# Reading a Minibinder Interface on a TfoX N-Terminal Domain

The target is a TfoX N-terminal domain-containing protein, and the sequence used here may be one domain of a longer chain. TfoX proteins are best known as regulators of natural competence, the uptake of DNA by some bacteria.

Target sequence: MRDIMKYYSDDEMKHLRTTFEETVLHWPQVSTKMMFGCPCYQVNGRLFAFLVTNGLVITQLDKADREALSNQHQTTFFQAGKKIVRGWVRLSTNNKKDLDRLMPYVRKGYESALRKE

The binder is a minibinder of 63 residues, with two long helices that supply nearly all of its contacts.

Starting binder sequence: NPLLAGMDKDEEIMVLLQMQYRTYQRIIRIRREYGDSPRARRAVRRLRRILRYLERLFDEVDN

Here is the predicted structure of the unmutated complex.
């Protein structure tokens, strides 16, 4: 039985987190804070993305963008224990090139969250 | 559950994730500081009951 729930290891993700934040924190009205052990990124208080070990989760993509993303990349939905959180798209990434390919979709999630004012 | 009433689904999931994470961290701290004493075992059992309750709340959230 696992008594420890850990979605994110900074030791493993530090270089990718730095690269991700160099782009995302320059976007208007973006803030970051640690939530449930993960670096989370919000615009006007709305979560649009967070990092997990060897991965990235985008939470604000509309259906069309999720379908487009899944046609080009292997995607899953984020799992909170046994609960599948449909709409929270998880993508594996462990290097800068893979991360850079995903950043247009992170931008789309950010823009979607920004428009929900 | 009245604690979550009025939240959208993403907010509910975030709150439950944070509560679950905090509960796991409390278990880790108790074991690190007090080992496997009878008092520590009782505290961990109570916290595991909270984790089981949170799991049921997760199952009830609409996606």
């Amino acid at each position: 039985m696992r008594d420890i729930m850990k979605y994110y290891s900074d030791d493993e993700m530090k270089h990718l987190r730095t690269t991700f934040e160099e782009t995302v924190l320059h976007w208007p009205q973006v803030s970051t804070k640690m939530m449930f052990g993960c670096p989370c990124y919000q615009v006007n208080g709305r979560l649009f993305a967070f990092l997990v070990t060897n991965g990235l989760v985008i939470t604000q993509l509309d259906k069309a963008d999720r379908e487009a993303l899944s046609n080009q990349h292997q995607t899953t939905f984020f799992q909170a224990g046994k609960k599948i959180v449909r709409g929270w798209v998880r993508l594996s990434t462990n290097n800068k090139k893979d991360l850079d390919r995903l950043m247009p979709y992170v931008r789309k999630g950010y823009e979607s969250a920004l428009r929900k004012e | 559950n009245p604690l979550l009433a009025g939240m959208d689904k993403d907010e509910e999931i975030m709150v439950l994730l944070q509560m679950q994470y905090r509960t796991y961290q409390r278990i880790i701290r108790i074991r690190r500081e007090y080992g496997d004493s009878p008092r520590a075992r009782r505290a961990v059992r109570r916290l595991r009951r909270i984790l089981r309750y949170l799991e049921r709340l997760f199952d009830e959230v609409d996606n």

The site on the target mixes strands and loops. Its greasy and aromatic surface comes from M5, Y7, M35, F36, L47, F78 and W88. Around this lie charged residues: acidic D3, and basic R46, K83, R86 and K116. Exposed backbone near F36, A80 and I84 offers further hydrogen-bonding partners.

In the starting design, helix 1 of the binder covers the greasy surface with I13, M14, L17 and Y21, while D10, Q18 and R31 make polar contacts. Helix 2 and the tail after it reach K83, I84 and R86.

Every structure and every verdict below comes from computation; nothing has been measured. Each trial alters the parent, meaning the best-ranked design so far, and a variant becomes the new parent only if it ranks higher.

## L17Q

What happens when a greasy residue in the middle of helix 1 becomes polar? In the parent, the binder's L17 packs against the target's Y7, F36, F78 and W88. The substitution puts an amide there, at similar size.

Predicted binding is much weaker, and the parent stays. The model gives no trustworthy placement for Q17, so its new contacts can't be read. A likely reason is that a polar side chain is poorly matched to such a greasy, aromatic pocket.

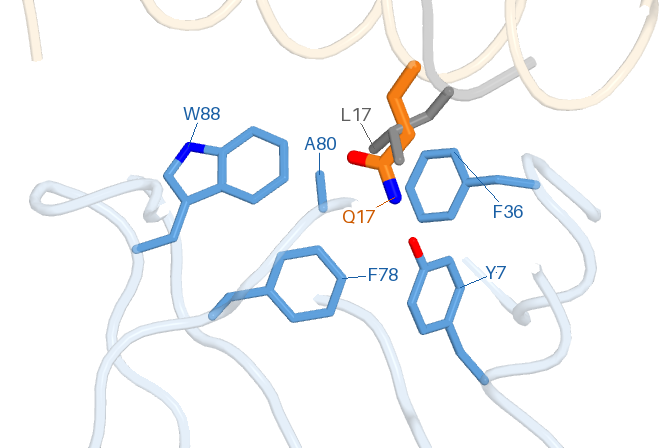
The L17Q substitution, with the old side chain in gray, the new one in orange and target residues Y7, F36, F78, A80 and W88 in blue. Only one of the repeated predictions is pictured each time, with dashes for its possible hydrogen bonds; some don't hold up in repeat predictions, and the text doesn't count them.

## I13V/Q18H/N63G

Can three modest substitutions, two on helix 1 and one at the tail, improve the fit? The binder's I13 packs on the target's V85 and W88. Q18 uses its side chain to hydrogen-bond to the backbone of F36. N63 does the same with the backbone of I84, and also lies against R86.

The variant ranks lower than the parent, which is kept. V13 holds on to V85 and W88, and H18 packs on F36 without the hydrogen bond, but G63 has no lasting contact. The whole pose shifts: L17 loses F36 and W88, while D8 and D10 find new contacts around R46 and L47. Glycine has no side chain to replace what N63 did, which may contribute, but the three effects can't be separated.

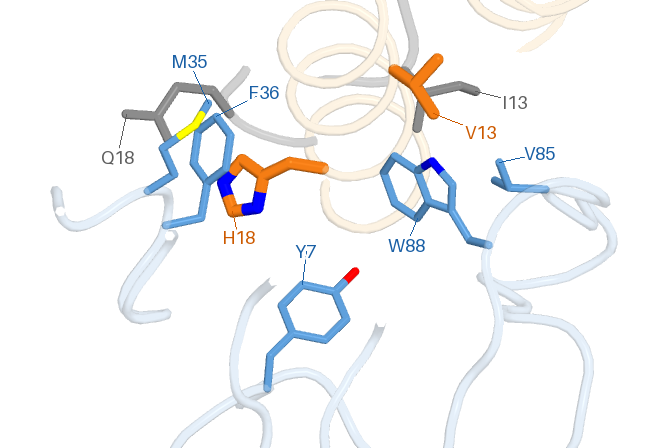
The I13V and Q18H substitutions, with target residues Y7, M35, F36, V85 and W88.

## D10Y/R31N/E55W

Does the interface gain from a larger aromatic presence if two charges are given up? At the start of helix 1, the binder's D10 hydrogen-bonds to the target's Q60 and W88. Further along, R31 forms a salt bridge with D3. On helix 2, E55 only grazes K82.

The variant is predicted to bind far more weakly, so the parent is unchanged. None of the three new side chains is placed reliably. Losing the charge pairing between R31 and D3 is a plausible cost, though no trial isolates it.

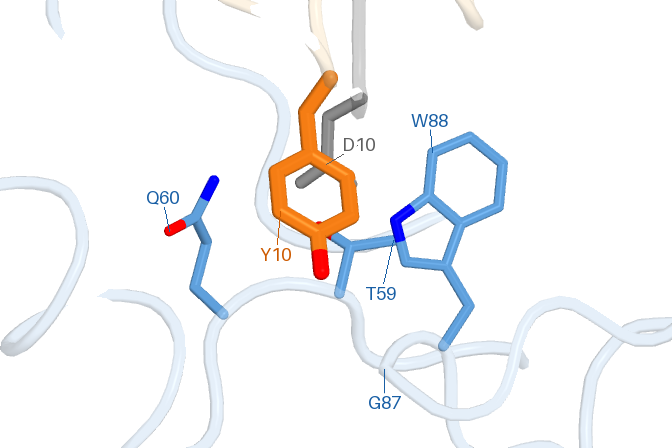
The D10Y substitution, with target residues T59, Q60, G87 and W88.

## L17V

Back at position 17, what if the side chain stays greasy but becomes smaller? The parent's L17 still touches Y7, F36, F78 and W88 on the target.

This time predicted binding is stronger, and L17V is carried forward in the new parent. V17 packs on F36, A80 and W88. Elsewhere, D10 trades its contacts with W88 for salt bridges to R46 and K116, M14 gains F36, and I13 loses V85. The smaller side chain may let helix 1 settle in a way that suits these charge pairs, while keeping the pocket greasy.

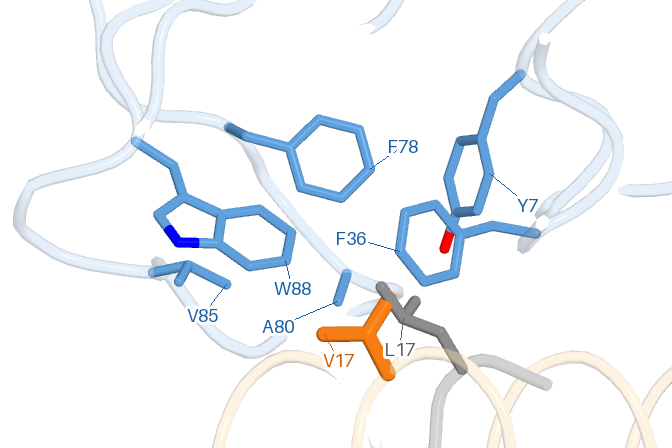
The L17V substitution, with target residues Y7, F36, F78, A80, V85 and W88.

## Y24M

Is the ring at position 24 needed, or will any greasy side chain do? The binder's Y24, farther along helix 1, packs on I4 and M5 near the start of the target chain.

The substitution is predicted to destabilize the complex severely, and the parent stays. M24 makes no lasting contact, and D8 and D10 both lose their salt bridges with R46. The flexible methionine probably can't replace the broad face of an aromatic ring here.

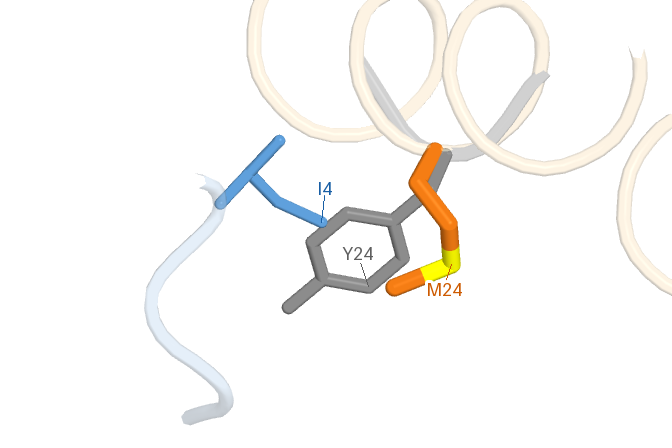
The Y24M substitution near target residue I4, with the old binder laid onto the new pose.

## Q20M/Y24W/F58Y

Would a greasier helix 1 and a more polar ring on helix 2 serve better? The binder's Q20 packs on M5 and A80 and hydrogen-bonds to the backbone of A80. Y24 covers I4 and M5, and F58 lies against K83.

Predicted binding is greatly reduced, and nothing is carried forward. The model can't settle on a pose. Methionine can't replace the hydrogen bond made by the Q20 side chain, which may matter, but the blame can't be divided among the three.

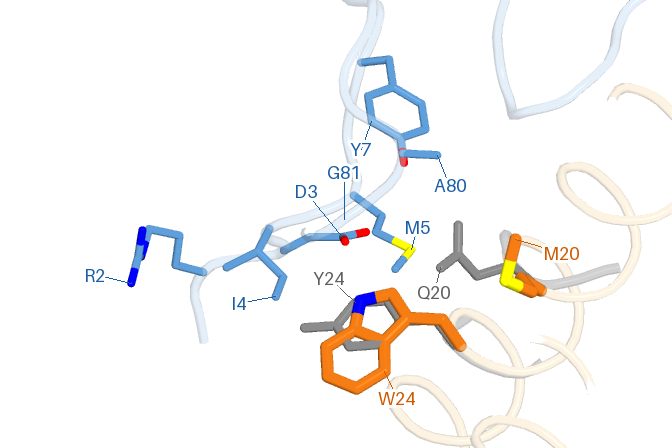
The Q20M and Y24W substitutions near target residues R2, D3, I4, M5, Y7, A80 and G81, with the variant laid onto the earlier design's pose.

## Q18R

Can position 18 carry a long, positively charged side chain? The binder's Q18 packs on M35 and F36 and hydrogen-bonds to the backbone of F36.

Predicted binding is essentially unchanged, so the parent keeps its place. R18 still packs on M35 and F36, but the hydrogen bond is gone and the new charge sits near the target's K33, which is also positive. M14 loses F36 and L47, while D62 gains a contact with R86. The retained packing may be what offsets these losses.

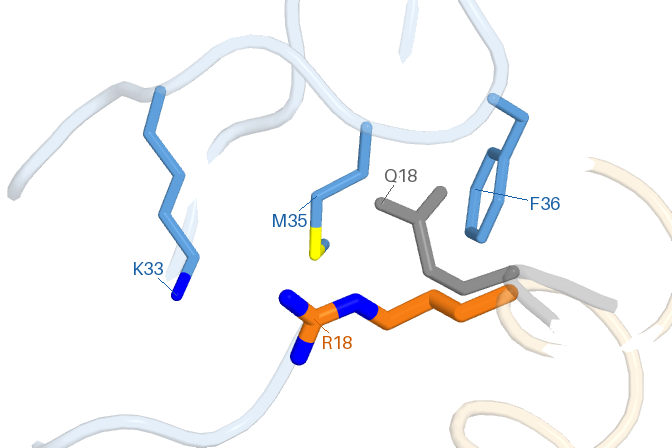
The Q18R substitution, with target residues K33, M35 and F36.

## V17A

If valine suits position 17, does alanine, smaller again, suit it too? In the parent, V17 packs on F36, A80 and W88.

The variant ranks far lower, and V17 remains. A17 makes only faint contact with Y7, F36 and A80. The pose shifts, and D10 loses its salt bridges with R46 and K116, picking up L47 and T59 of the target instead. Alanine is probably too small to fill the space.

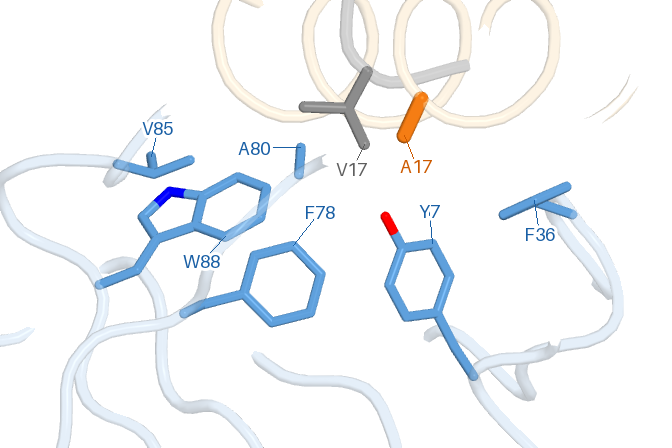
The V17A substitution, with target residues Y7, F36, F78, A80, V85 and W88.

## Q18F/E55R/F58K

What does an added ring on helix 1 do, alongside two new positive charges on helix 2? Q18 keeps its contacts with M35 and F36. The binder's E55 forms a salt bridge with K82, and F58 packs on K83.

The complex is predicted to be much less stable, and the parent stands. No dependable pose emerges. Placing R55 and K58 near target lysines invites repulsion, a reasonable suspicion that the mixed trial can't confirm.

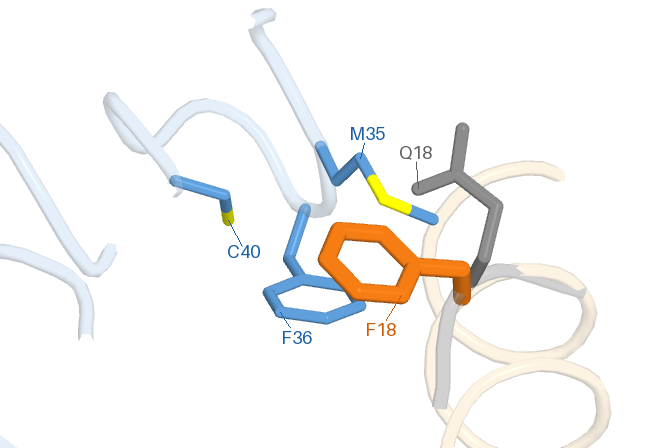
The Q18F substitution near target residues M35, F36 and C40, with the variant laid onto the earlier design's pose.

## F58I

How much does the ring on helix 2 contribute? The binder's F58 packs on K83 and little else.

Predicted binding holds level, and the parent is kept. I58 makes no steady contact, while D62 gains one with V85. The contact between F58 and K83 therefore seems to add little by itself.

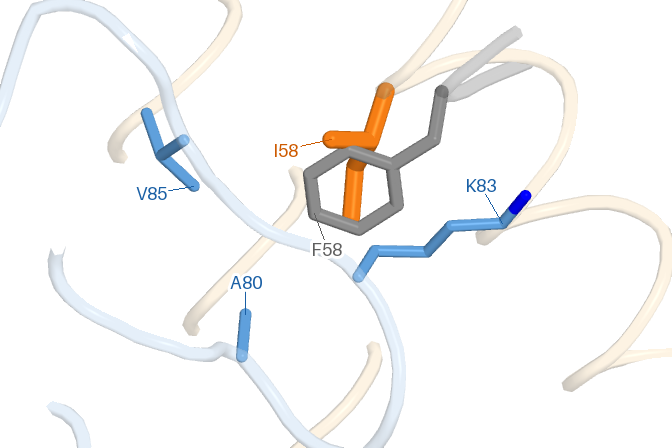
The F58I substitution, with target residues A80, K83 and V85.

## M14E/Y24H/D62Q

Can three positions take on a different polar character together? On helix 1, M14 packs on M35, F36 and L47, and Y24 packs on I4 and M5. Near the end of helix 2, D62 forms a salt bridge with R86.

The variant is predicted to bind more tightly, and all three substitutions enter the new parent. E14 keeps only L47. H24 packs on D3 and M5 and hydrogen-bonds to D3. Q62 uses its side chain to hydrogen-bond to the backbone of I84 and R86, and its own backbone also bonds to R86. These added hydrogen bonds may outweigh the lost packing and salt bridge, but the trial doesn't show which substitution helps.

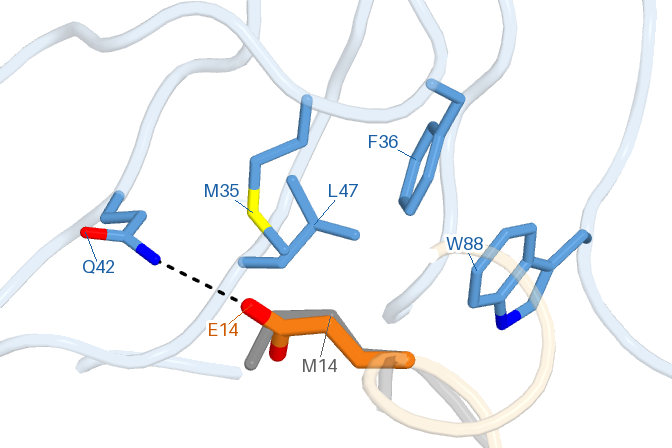
The M14E substitution, with target residues M35, F36, Q42, L47 and W88.

## Q18E

Glutamate is nearly the same size and shape as glutamine, so can it stand in at position 18? The parent's Q18 packs on F36 and hydrogen-bonds to its backbone.

Predicted binding is far weaker, and Q18 stays. E18 barely reaches M35 and F36, Q20 loses M5, and the binder's R48 ends up near the target's R2, another positive charge. Unlike arginine in the earlier trial, glutamate keeps neither the hydrogen bond nor firm packing, which probably explains the difference.

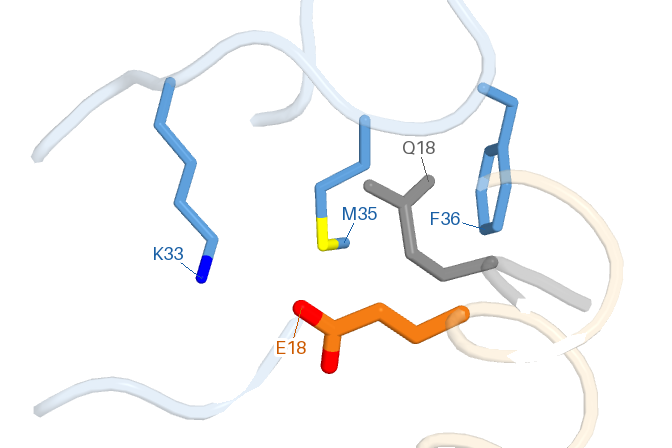
The Q18E substitution, with target residues K33, M35 and F36.

## R26E

Does a residue that touches nothing on the target matter? The binder's R26, on helix 1, has no steady contact there, and the substitution reverses its charge.

It ranks far below the parent, which is retained. The new pose is unreliable, and the contacts don't explain the size of the drop.

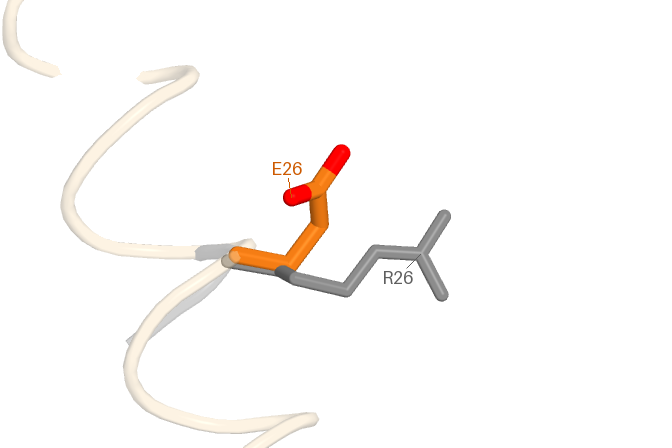
The R26E substitution, with the variant laid onto the earlier design's pose and no target residue close enough to be drawn.

## E12Q/V15T/Q18E

Do two quiet neighbors on helix 1 change the picture for glutamate at 18? Neither E12 nor V15 steadily touches the target, while Q18 holds F36.

Predicted binding is again much reduced, leaving the parent as it was. No clear pose is available. Q18E alone already does comparable harm, so the effects of E12Q and V15T remain unknown.

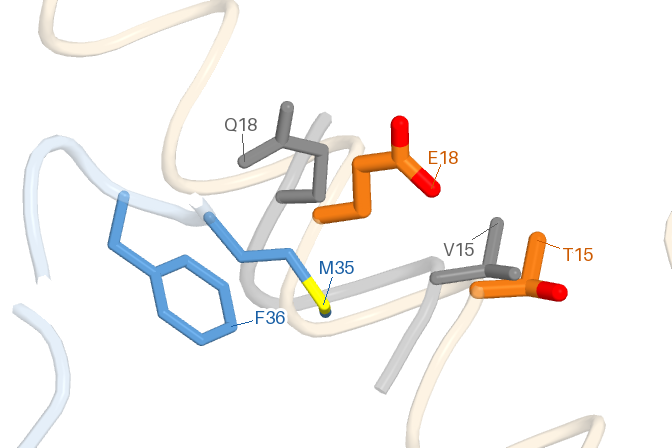
The Q18E and V15T substitutions, with target residues M35 and F36.

## L3F/Q18E/R26E

What if a ring is added in the binder's opening loop, together with two charge changes on helix 1? L3 and R26 have no steady target contact; Q18 has its bond and packing at F36.

The trio is predicted to bind far more weakly, and the parent remains. Q18E and R26E are each harmful alone, which is enough to account for the result. L3F can't be judged.

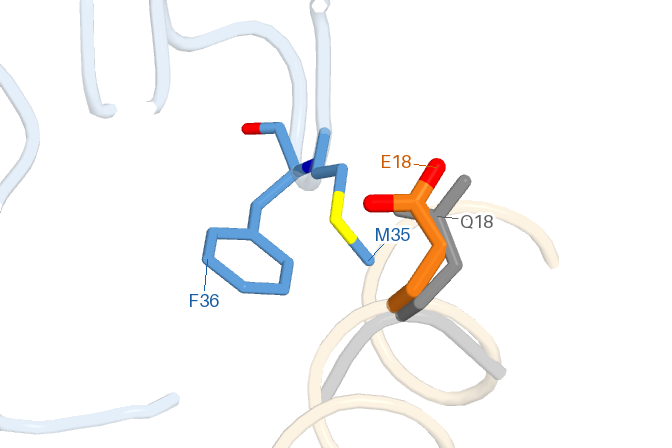
The Q18E substitution near target residues M35 and F36, with the variant laid onto the earlier design's pose.

## Q18E/Q20H/R32A

Could changes at 20 and 32 accommodate the acid at 18? Q18 holds F36, Q20 packs on M5 and A80 and bonds to the backbone of A80, and R32 touches nothing steadily.

The answer is a steep fall in the predicted ranking, with no change of parent. The pose is uncertain, and Q18E may be sufficient cause, so the other two go unjudged.

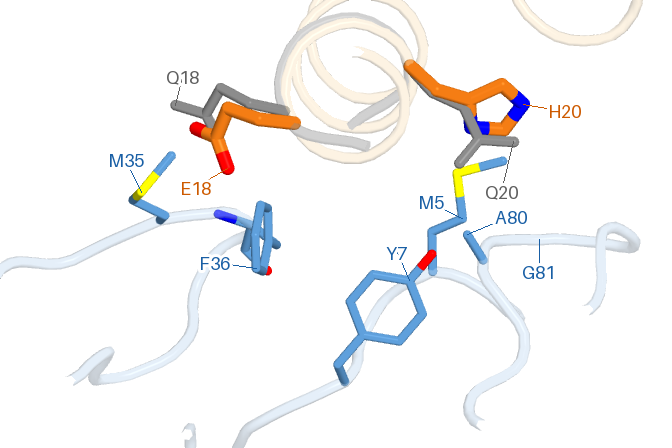
The Q20H and Q18E substitutions near target residues M5, Y7, M35, F36, A80 and G81, with the variant laid onto the earlier design's pose.

## I13L/Q18R/D59L

Does arginine at 18 still pass in the newer parent, beside two leucines? I13 packs on W88, Q18 holds F36, and D59 on helix 2 forms a salt bridge with K83.

The complex is predicted to be strongly destabilized, and the parent stands. The binder adopts a different pose: L13 meets M5 instead of W88, R18 has no steady contact, and L59 barely touches G37. An uncharged leucine can't keep the salt bridge to K83, one likely cost among several.

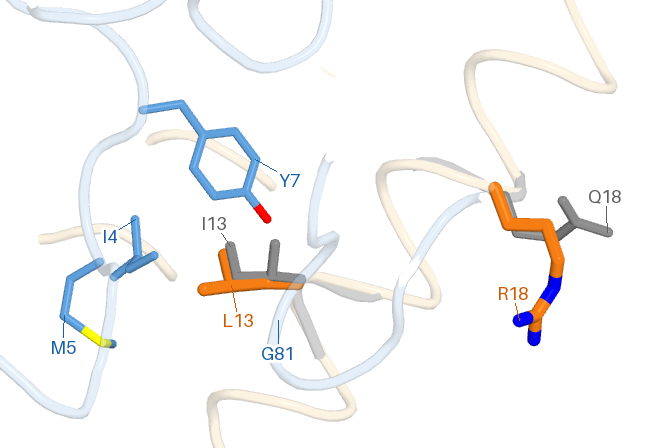
The I13L and Q18R substitutions near target residues I4, M5, Y7 and G81, with the old binder laid onto the new pose.

## The best-ranked design

The best design overall is the parent left standing, which carries L17V, M14E, Y24H and D62Q. Its predicted binding is far stronger than that of the starting design, and its interface is modelled with confidence.

Final binder sequence: NPLLAGMDKDEEIEVLVQMQYRTHQRIIRIRREYGDSPRARRAVRRLRRILRYLERLFDEVQN

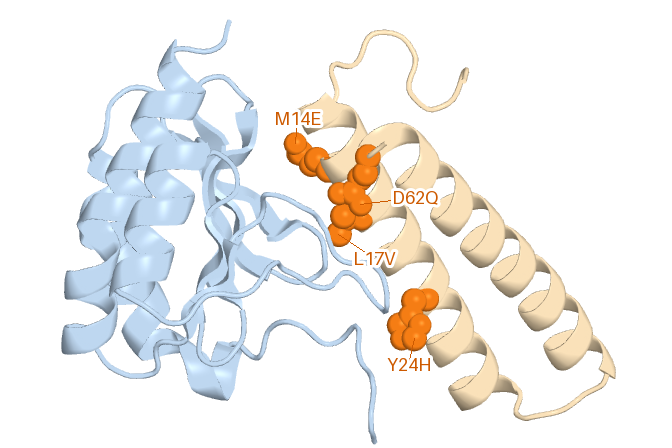
The whole final complex, with the target in pale blue, the binder in pale orange and the side chains that differ from the start as orange spheres.

## What this target wants from a binder

The predictions favor a greasy side chain of medium size at position 17, facing the target's F36, A80 and W88. Valine ranks above leucine, while alanine and glutamine fall far behind.

At position 18 they favor glutamine, which both packs on F36 and bonds to its backbone. Glutamate is the clearest thing to avoid. Arginine is neutral alone in an earlier parent, but belongs to a losing group later.

Position 24 appears to want a ring near D3 and M5. Methionine fails alone, and histidine is part of a winning group, though tryptophan appears in a losing one. Glutamate at 14 and glutamine at 62 share that winning group, so their separate value is unproven.

Acids at 8, 10 and 59 suit the basic residues R46, K116 and K83. This rests mostly on modelled contacts, since D10 and D59 are replaced only within groups. I13 and Q20 are also best left alone for now, as every group that alters them ranks lower. Position 58 looks more forgiving, since isoleucine matches phenylalanine there.

Finally, a residue without target contacts isn't automatically free to change: reversing the charge at R26 is predicted to be very costly, for reasons the interface doesn't reveal.